Substitutions in an antibody Fv against a Bacillales DUF3906 protein

The target was a DUF3906 domain-containing protein from Bacillales: MQLYRFEAVIEGEVIHIIIAAQDDNEAFRLVDVELEKHYLRMPEIEDLSLYEKRRIQKGGGYVIQGQETML

The starting Fv, with heavy (HC) and light (LC) chains each numbered sequentially, was: VH: QVQLVQSGAEVKKPGASVKVSCKASGYTFTDYYINWVRQATGQGLEWMGWMDPDDGDTGYAQKFQGRVTMTRNTSISTAYMELSSLRSEDTAVYYCARGTGGGADIFDYALAVWGQGTTVTVSS VL: QSVLTQPPSVSAAPGQKVTISCSGSSSNIGRYVVYWYQQLPGTAPKLLIYSNSKRASGIPDRFSGSKSGTSATLGITGLQTGDEADYYCGTGDISLNGDLVFGGGTKLTVL

Predicted structure:
Amino acid sequence: MQLYRFEAVIEGEVIHIIIAAQDDNEAFRLVDVELEKHYLRMPEIEDLSLYEKRRIQKGGGYVIQGQETML
Amino acid sequence: QVQLVQSGAEVKKPGASVKVSCKASGYTFTDYYINWVRQATGQGLEWMGWMDPDDGDTGYAQKFQGRVTMTRNTSISTAYMELSSLRSEDTAVYYCARGTGGGADIFDYALAVWGQGTTVTVSS
Amino acid sequence: QSVLTQPPSVSAAPGQKVTISCSGSSSNIGRYVVYWYQQLPGTAPKLLIYSNSKRASGIPDRFSGSKSGTSATLGITGLQTGDEADYYCGTGDISLNGDLVFGGGTKLTVL
Repeated sequence: MQLYRFEAVIEGEVIHIIIAAQDDNEAFRLVDVELEKHYLRMPEIEDLSLYEKRRIQKGGGYVIQGQETML
Repeated sequence: QVQLVQSGAEVKKPGASVKVSCKASGYTFTDYYINWVRQATGQGLEWMGWMDPDDGDTGYAQKFQGRVTMTRNTSISTAYMELSSLRSEDTAVYYCARGTGGGADIFDYALAVWGQGTTVTVSS
Repeated sequence: QSVLTQPPSVSAAPGQKVTISCSGSSSNIGRYVVYWYQQLPGTAPKLLIYSNSKRASGIPDRFSGSKSGTSATLGITGLQTGDEADYYCGTGDISLNGDLVFGGGTKLTVL
């Protein structure tokens, strides 16, 4: 079991997608499944790439920093 | 200083085995995977596999499956790559390399730290 | 026969700009981030670019990387004679279970 971090560009914004999967093929399939669950209608994905994966048998995670918006 | 220092050059006959060592210093050895990459003279880079020093788990490129063994001795912060049934095509410089990841179990290929290389020559 | 295709050589004058291409497929560059490595003569490879466009520690901003579709590009501006080296792209490939694959390398000559 591995923890995957994808980045997608959707409507000009970078979206982080975290997937738990057995291998890369399953991870790429589950990205589509999770996006369909999140959106009412599947968006146009401008880019999608796998950035990181790690085994989770010893625990682990990713730090994801949100963007600050100054108004 | 993060550093990987490899064992010296080897000359082997066809059918023999070679074991290259890679000693790590300047960081926690068990926190980062060690990758092995080779380069034949005048050729490009060829990835051979990874080894997790924490538990000794490995993943080998299909081409080397059955001939390569990657191990470690955590008490001396040293990784090893052993290649058996050597042929002349195995003549290359062998590198160990470590990623930039901040924790154990990271499968990243951002290989930021490299050993100096070990030349292995296979000839009759 | 590299999975990733690079030009065998490129050249430009000092102070000029050069780009080095890396052409792959949907099984590799189309799914995985791209890395770039520099290998000076007689030395080990050195990481230049990771995550498509991020510079490794100590790499000057005249080195840049980008990716579009199934192709990646390394850009080098303000060329110096010390930039003469072999340059390799690398990425994962899903047809090889995510294994790292390298391009065949590009020799940069600074004339």

All structures and binding changes described here were computed, not measured.

1. The first variant was HC F107S with LC V33A. F107 lay against target K53 and bonded to its backbone, while V33 touched target Y51 and bonded to the L50 backbone. With these substitutions, predicted binding went down. Alanine kept valine's contacts, but serine lost the backbone bond, suggesting that HC 107 was the costlier change.

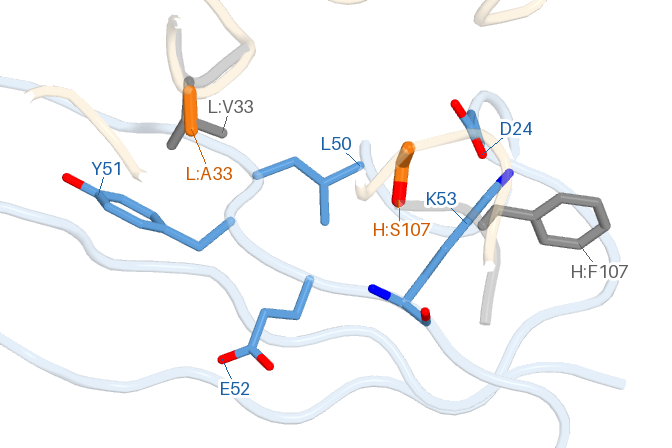
HC F107S and LC V33A near target L50, Y51 and K53, with old side chains gray, new ones orange and target residues blue. Throughout, dashed lines are the polar contacts of just the one model drawn; only those that persist from model to model count as bonds in the text.

2. HC F107G with LC V33P/I94L revisited both sites and added I94, which rested on the target helix at D24, N25 and F28. The variant was predicted to lower affinity. Leucine kept the helix contacts, but glycine left target K53, and proline, lacking an amide hydrogen, lost the bond to target L50. Weaker backbone pairing was a likely cause.

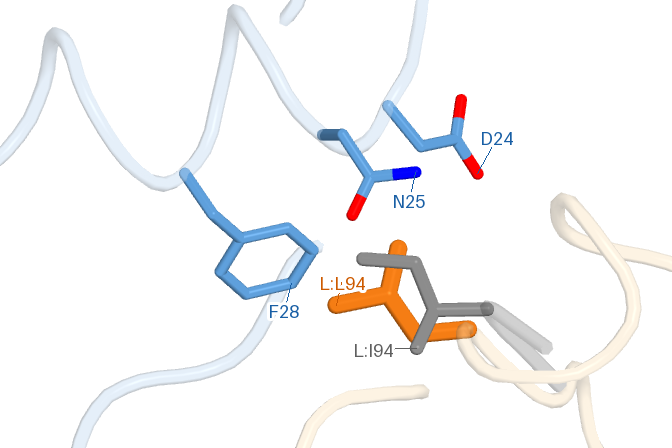
LC I94L beside target D24, N25 and F28.

3. HC D55W with LC R31M replaced an aspartate bridged to target R55 and an arginine contacting target F28 and the L50 backbone. Introduced into the template, still the starting Fv, they produced little net change in modelled binding and were not kept. Methionine preserved arginine's contacts, and tryptophan spread over target R55, Q57 and K58, perhaps offsetting the lost salt bridge.

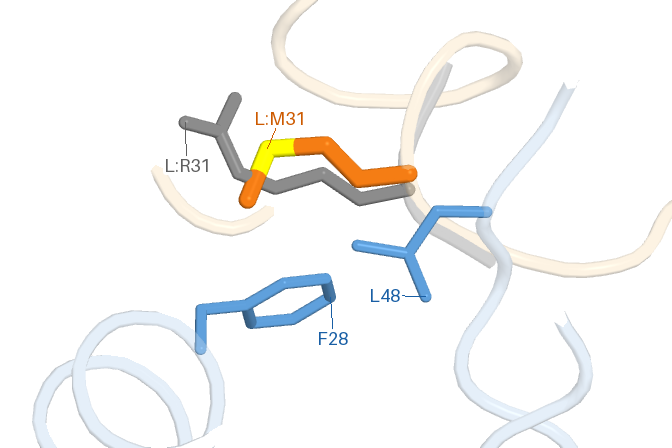
LC R31M beside target F28 and L48.

4. Next came HC D54L with LC Y32W. D54 formed a salt bridge with target K58, and Y32 hydrogen-bonded to target D24 while touching F28 and L50. The computed comparison strongly favored the template. Leucine met target K58 without a countercharge, and tryptophan retained only target L50, so bulk apparently could not replace the polar contacts.

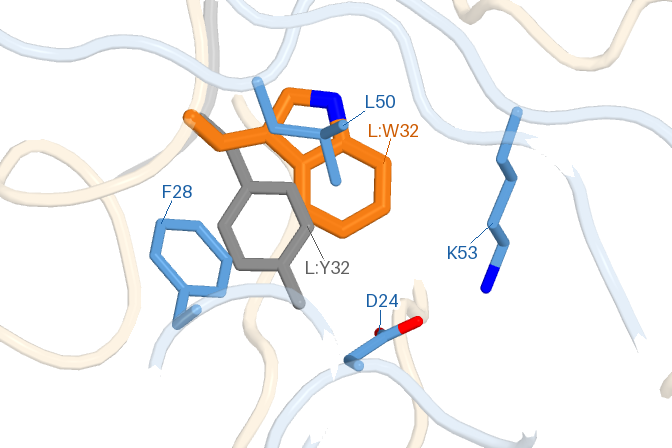
LC Y32W among target D24, F28, L50 and K53.

5. HC F107W with LC V33F/N97Y enlarged the residues facing target K53 and L50–Y51, along with N97, which grazed target D24. Next to the template, this variant was predicted to bind far worse. It could not be placed reliably on the target, so crowding along the target strand remained only a guess.

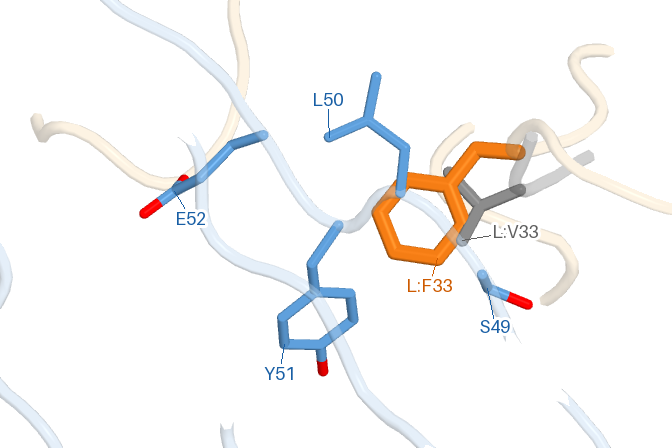
LC V33F with target S49, L50, Y51 and E52.

6. HC D105Y with LC Y32L changed an aspartate that touched target R55 and bonded to its backbone, plus the tyrosine spanning target D24, F28 and L50. Predicted binding went down sharply. No dependable binding geometry emerged, leaving no contacts from which to apportion the loss.

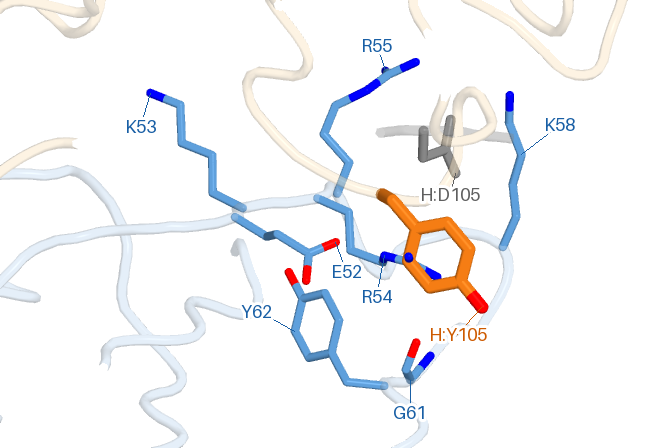
HC D105Y, overlaid on the template's pose, near target E52, R54, R55 and Y62.

7. HC D55E/F107D with LC I94R altered the partners of target R55, K53 and the helix, respectively. The variant was predicted to roughly preserve affinity, and the template stayed. Glutamate only brushed target R55 and Q57, and arginine kept just target F28, but D107 formed a salt bridge with target K53 that may have compensated.

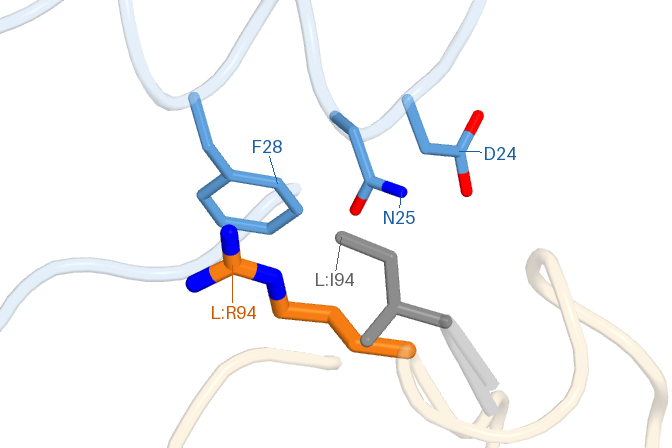
LC I94R facing target D24, N25 and F28.

8. LC R31F/V33H changed residues that bonded to the target L50 backbone and leaned on target F28 and Y51, respectively. In the template, the pair produced a large loss in computed binding. The modelled complex was too uncertain to show why.

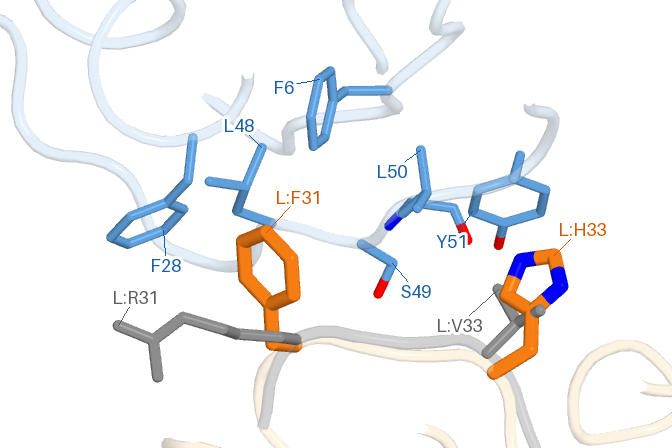
LC R31F/V33H near target F28, L50 and Y51.

9. HC D105E with LC I94S lengthened the aspartate at target R55 and shortened the isoleucine on the target helix. Predicted binding was about a tie, and the template was retained. Glutamate shifted to target R54, and serine held only target F28. New hydrogen bonds from LC N52 and K67 to target S49 and L48 possibly made up the difference.

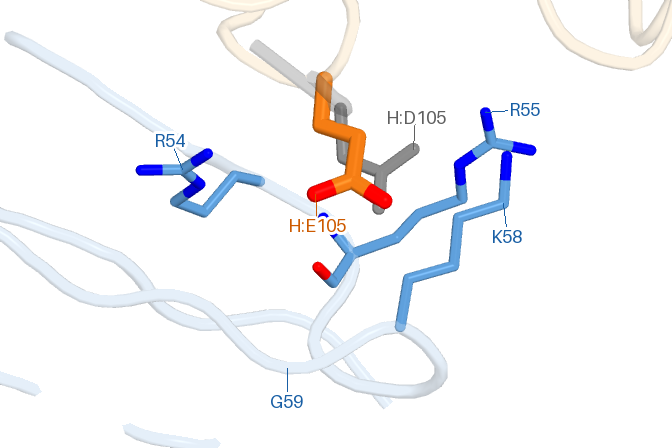
HC D105E near target R54, R55 and K58.

10. HC Y33S with LC Y32I removed tyrosines that hydrogen-bonded to target R55 and D24, respectively. Compared with the template, the variant was expected to bind worse. Serine made no lasting contact, and isoleucine reached only target L50. As with tryptophan, LC 32 no longer tied the target's helix to its strand, which probably contributed.

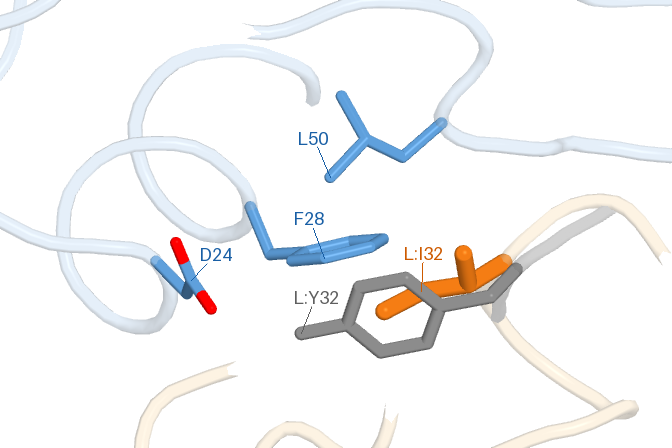
LC Y32I with target D24, F28 and L50.

11. HC D105Y returned, now with LC S51Y. D105 contacted target R55, and S51 sat against target Y51. Predicted binding went up, and this variant became the template. HC Y105 only skimmed target K53 and R54, whereas LC Y51 lay against target Y51 and E52 and hydrogen-bonded to the latter. That added reach was a plausible explanation, though neither substitution was tested alone.

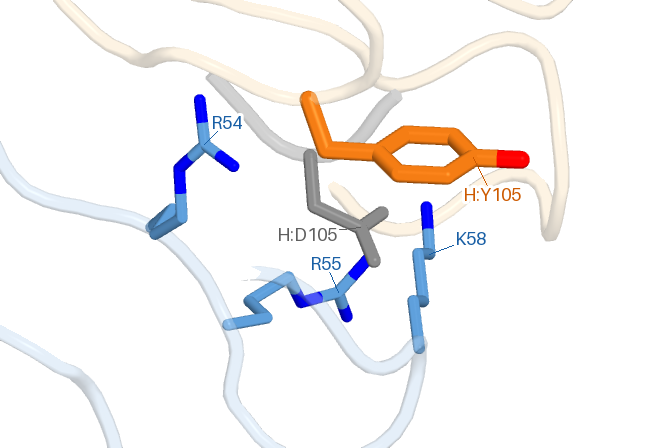
HC D105Y beside target R54, R55 and K58.

12. LC V33P/A56P/I94L followed. V33 now touched only target Y51, A56 had no stable contact, and I94 remained on the target helix. The variant was predicted to enhance affinity and was carried forward. These positions kept their contact patterns, but LC K67 gained a salt bridge to target D47, and HC D54 replaced HC D57 in bridging target R55. Proline perhaps cost less than in variant 2 because the backbone bond at LC 33 was already absent, and it may have stiffened the loop.

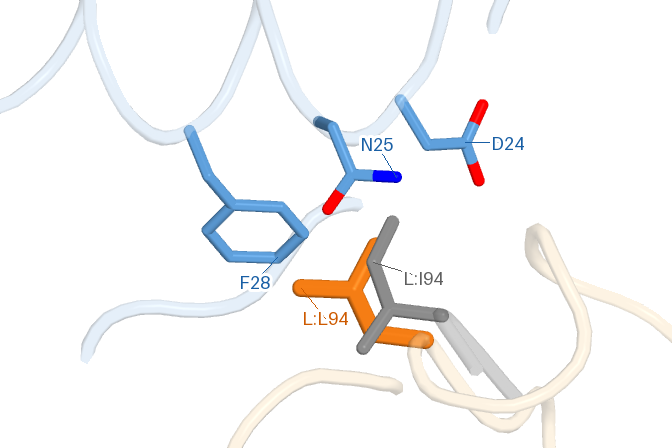
LC I94L against target D24, N25 and F28.

13. LC Y50R/K54Q changed a framework residue and a loop residue, neither in persistent contact with the target. Introduced into the template, they produced a large drop in predicted binding. The new residues made no stable contact either, while LC Y32 slipped off target F28 and HC D54 fitted less closely against target R55. An indirect effect on loop support was possible, but the contacts explained little.

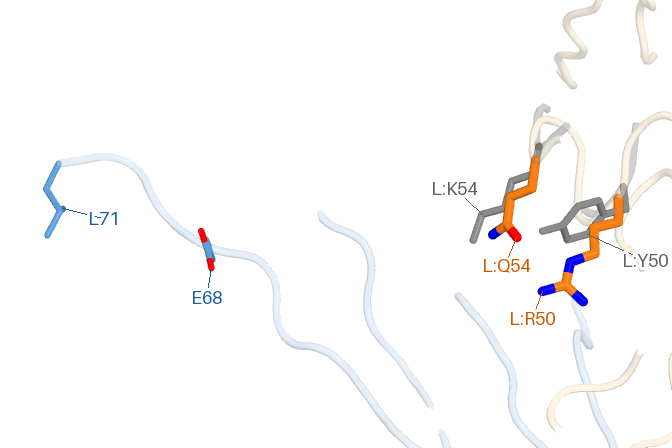
LC Y50R/K54Q with target E68 and L71.

14. HC D52W/F107Y with LC R31Y replaced an aspartate bridged to target R55, the phenylalanine at target K53 and the arginine at target F28 and L50. In modelled binding, the template held a wide advantage. Both tyrosines preserved the old contacts, but tryptophan met target R55 without a charge. Salt bridges from HC D54 and LC K67 also vanished, although HC D57 regained its own, so disturbed charge pairing seemed a likely cause.

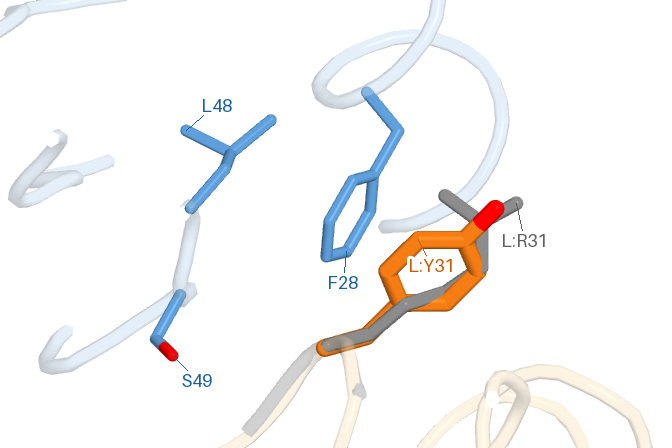
LC R31Y near target F28, L48 and S49.

15. HC F107N with LC S53N changed the phenylalanine at target K53 and a serine with no consistent target contact. The variant was predicted to bind better than the template and replaced it. LC N53 stayed uninvolved, while HC N107 hydrogen-bonded to the backbone of target Y51 and K53. HC Y33 also regained target R55, and HC D52 bridged to target K58. An amide both donates and accepts hydrogen bonds, which probably suited the exposed strand backbone.

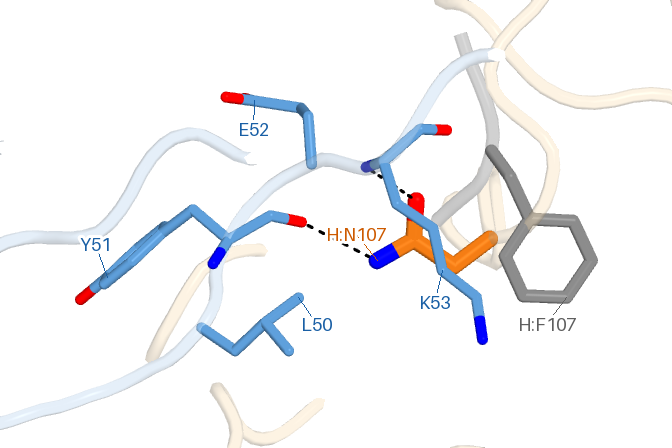
HC F107N along target L50, Y51, E52 and K53.

16. Next was HC I106V/N107T with LC Y51S. I106 touched target K53 and R55 and, like N107, bonded to the strand backbone, while LC Y51 engaged target Y51 and E52. Predicted binding fell steeply. Valine made only a backbone hydrogen bond to target E52, threonine scarcely reached the strand, and serine lost contact. Trimming these side chains together apparently loosened the hold on the strand.

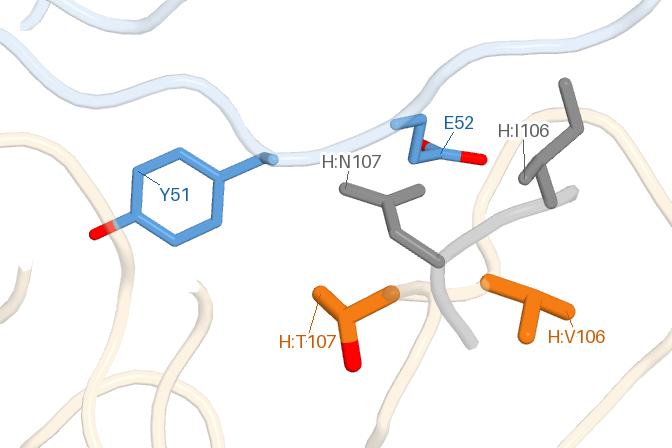
HC I106V/N107T near target Y51 and E52, with the template overlaid on the new pose.

17. LC Y51P/L94N replaced the tyrosine bonded to target E52 and the leucine covering target D24, N25 and F28. Beside the template, the variant was expected to bind much worse. Proline touched only target Y51, asparagine traded the helix packing for a hydrogen bond to target N25, and HC N107 lost its bonds to the target backbone. Either substitution could have driven the loss.

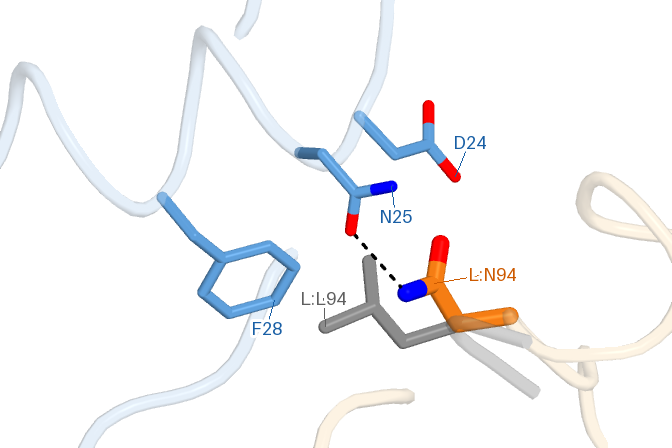
LC L94N beside target D24, N25 and F28.

The best design was variant 15, carrying HC D105Y/F107N and LC V33P/S51Y/S53N/A56P/I94L. It was predicted to bind far better than the starting Fv, with a confidently modelled interface. Its sequence was: VH: QVQLVQSGAEVKKPGASVKVSCKASGYTFTDYYINWVRQATGQGLEWMGWMDPDDGDTGYAQKFQGRVTMTRNTSISTAYMELSSLRSEDTAVYYCARGTGGGAYINDYALAVWGQGTTVTVSS VL: QSVLTQPPSVSAAPGQKVTISCSGSSSNIGRYPVYWYQQLPGTAPKLLIYYNNKRPSGIPDRFSGSKSGTSATLGITGLQTGDEADYYCGTGDLSLNGDLVFGGGTKLTVL

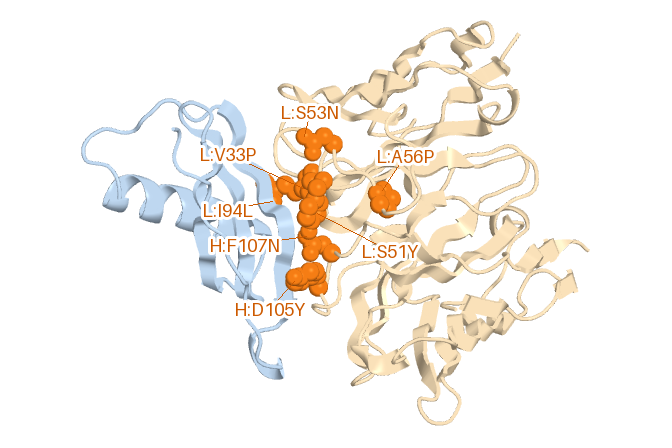
The final complex, with the target pale blue, the Fv pale orange and the substituted side chains as orange spheres.

With the caveat that substitutions always came in groups, the predictions favored a binder that followed the target strand from L50 to R54, using the backbones of LC R31 and HC I106 and an asparagine at HC 107. They favored tyrosines at LC 51 and HC 105 around target E52, and acidic residues at HC 52, 54, 55 and 57 facing target R55 and K58, although HC 55 tolerated change. At the target helix they preferred tyrosine at LC 32 and leucine or isoleucine at LC 94, where other residues that kept touching target F28 were tolerated.

The predictions disfavored variants that replaced LC Y32 or the acquired LC Y51, put hydrophobic residues at HC 52 or 54, or placed aromatic rings at LC 33. The same held for those with glycine, serine, threonine or a larger aromatic at HC 107, and for changing LC Y50 and K54 together, even though neither steadily touched the target.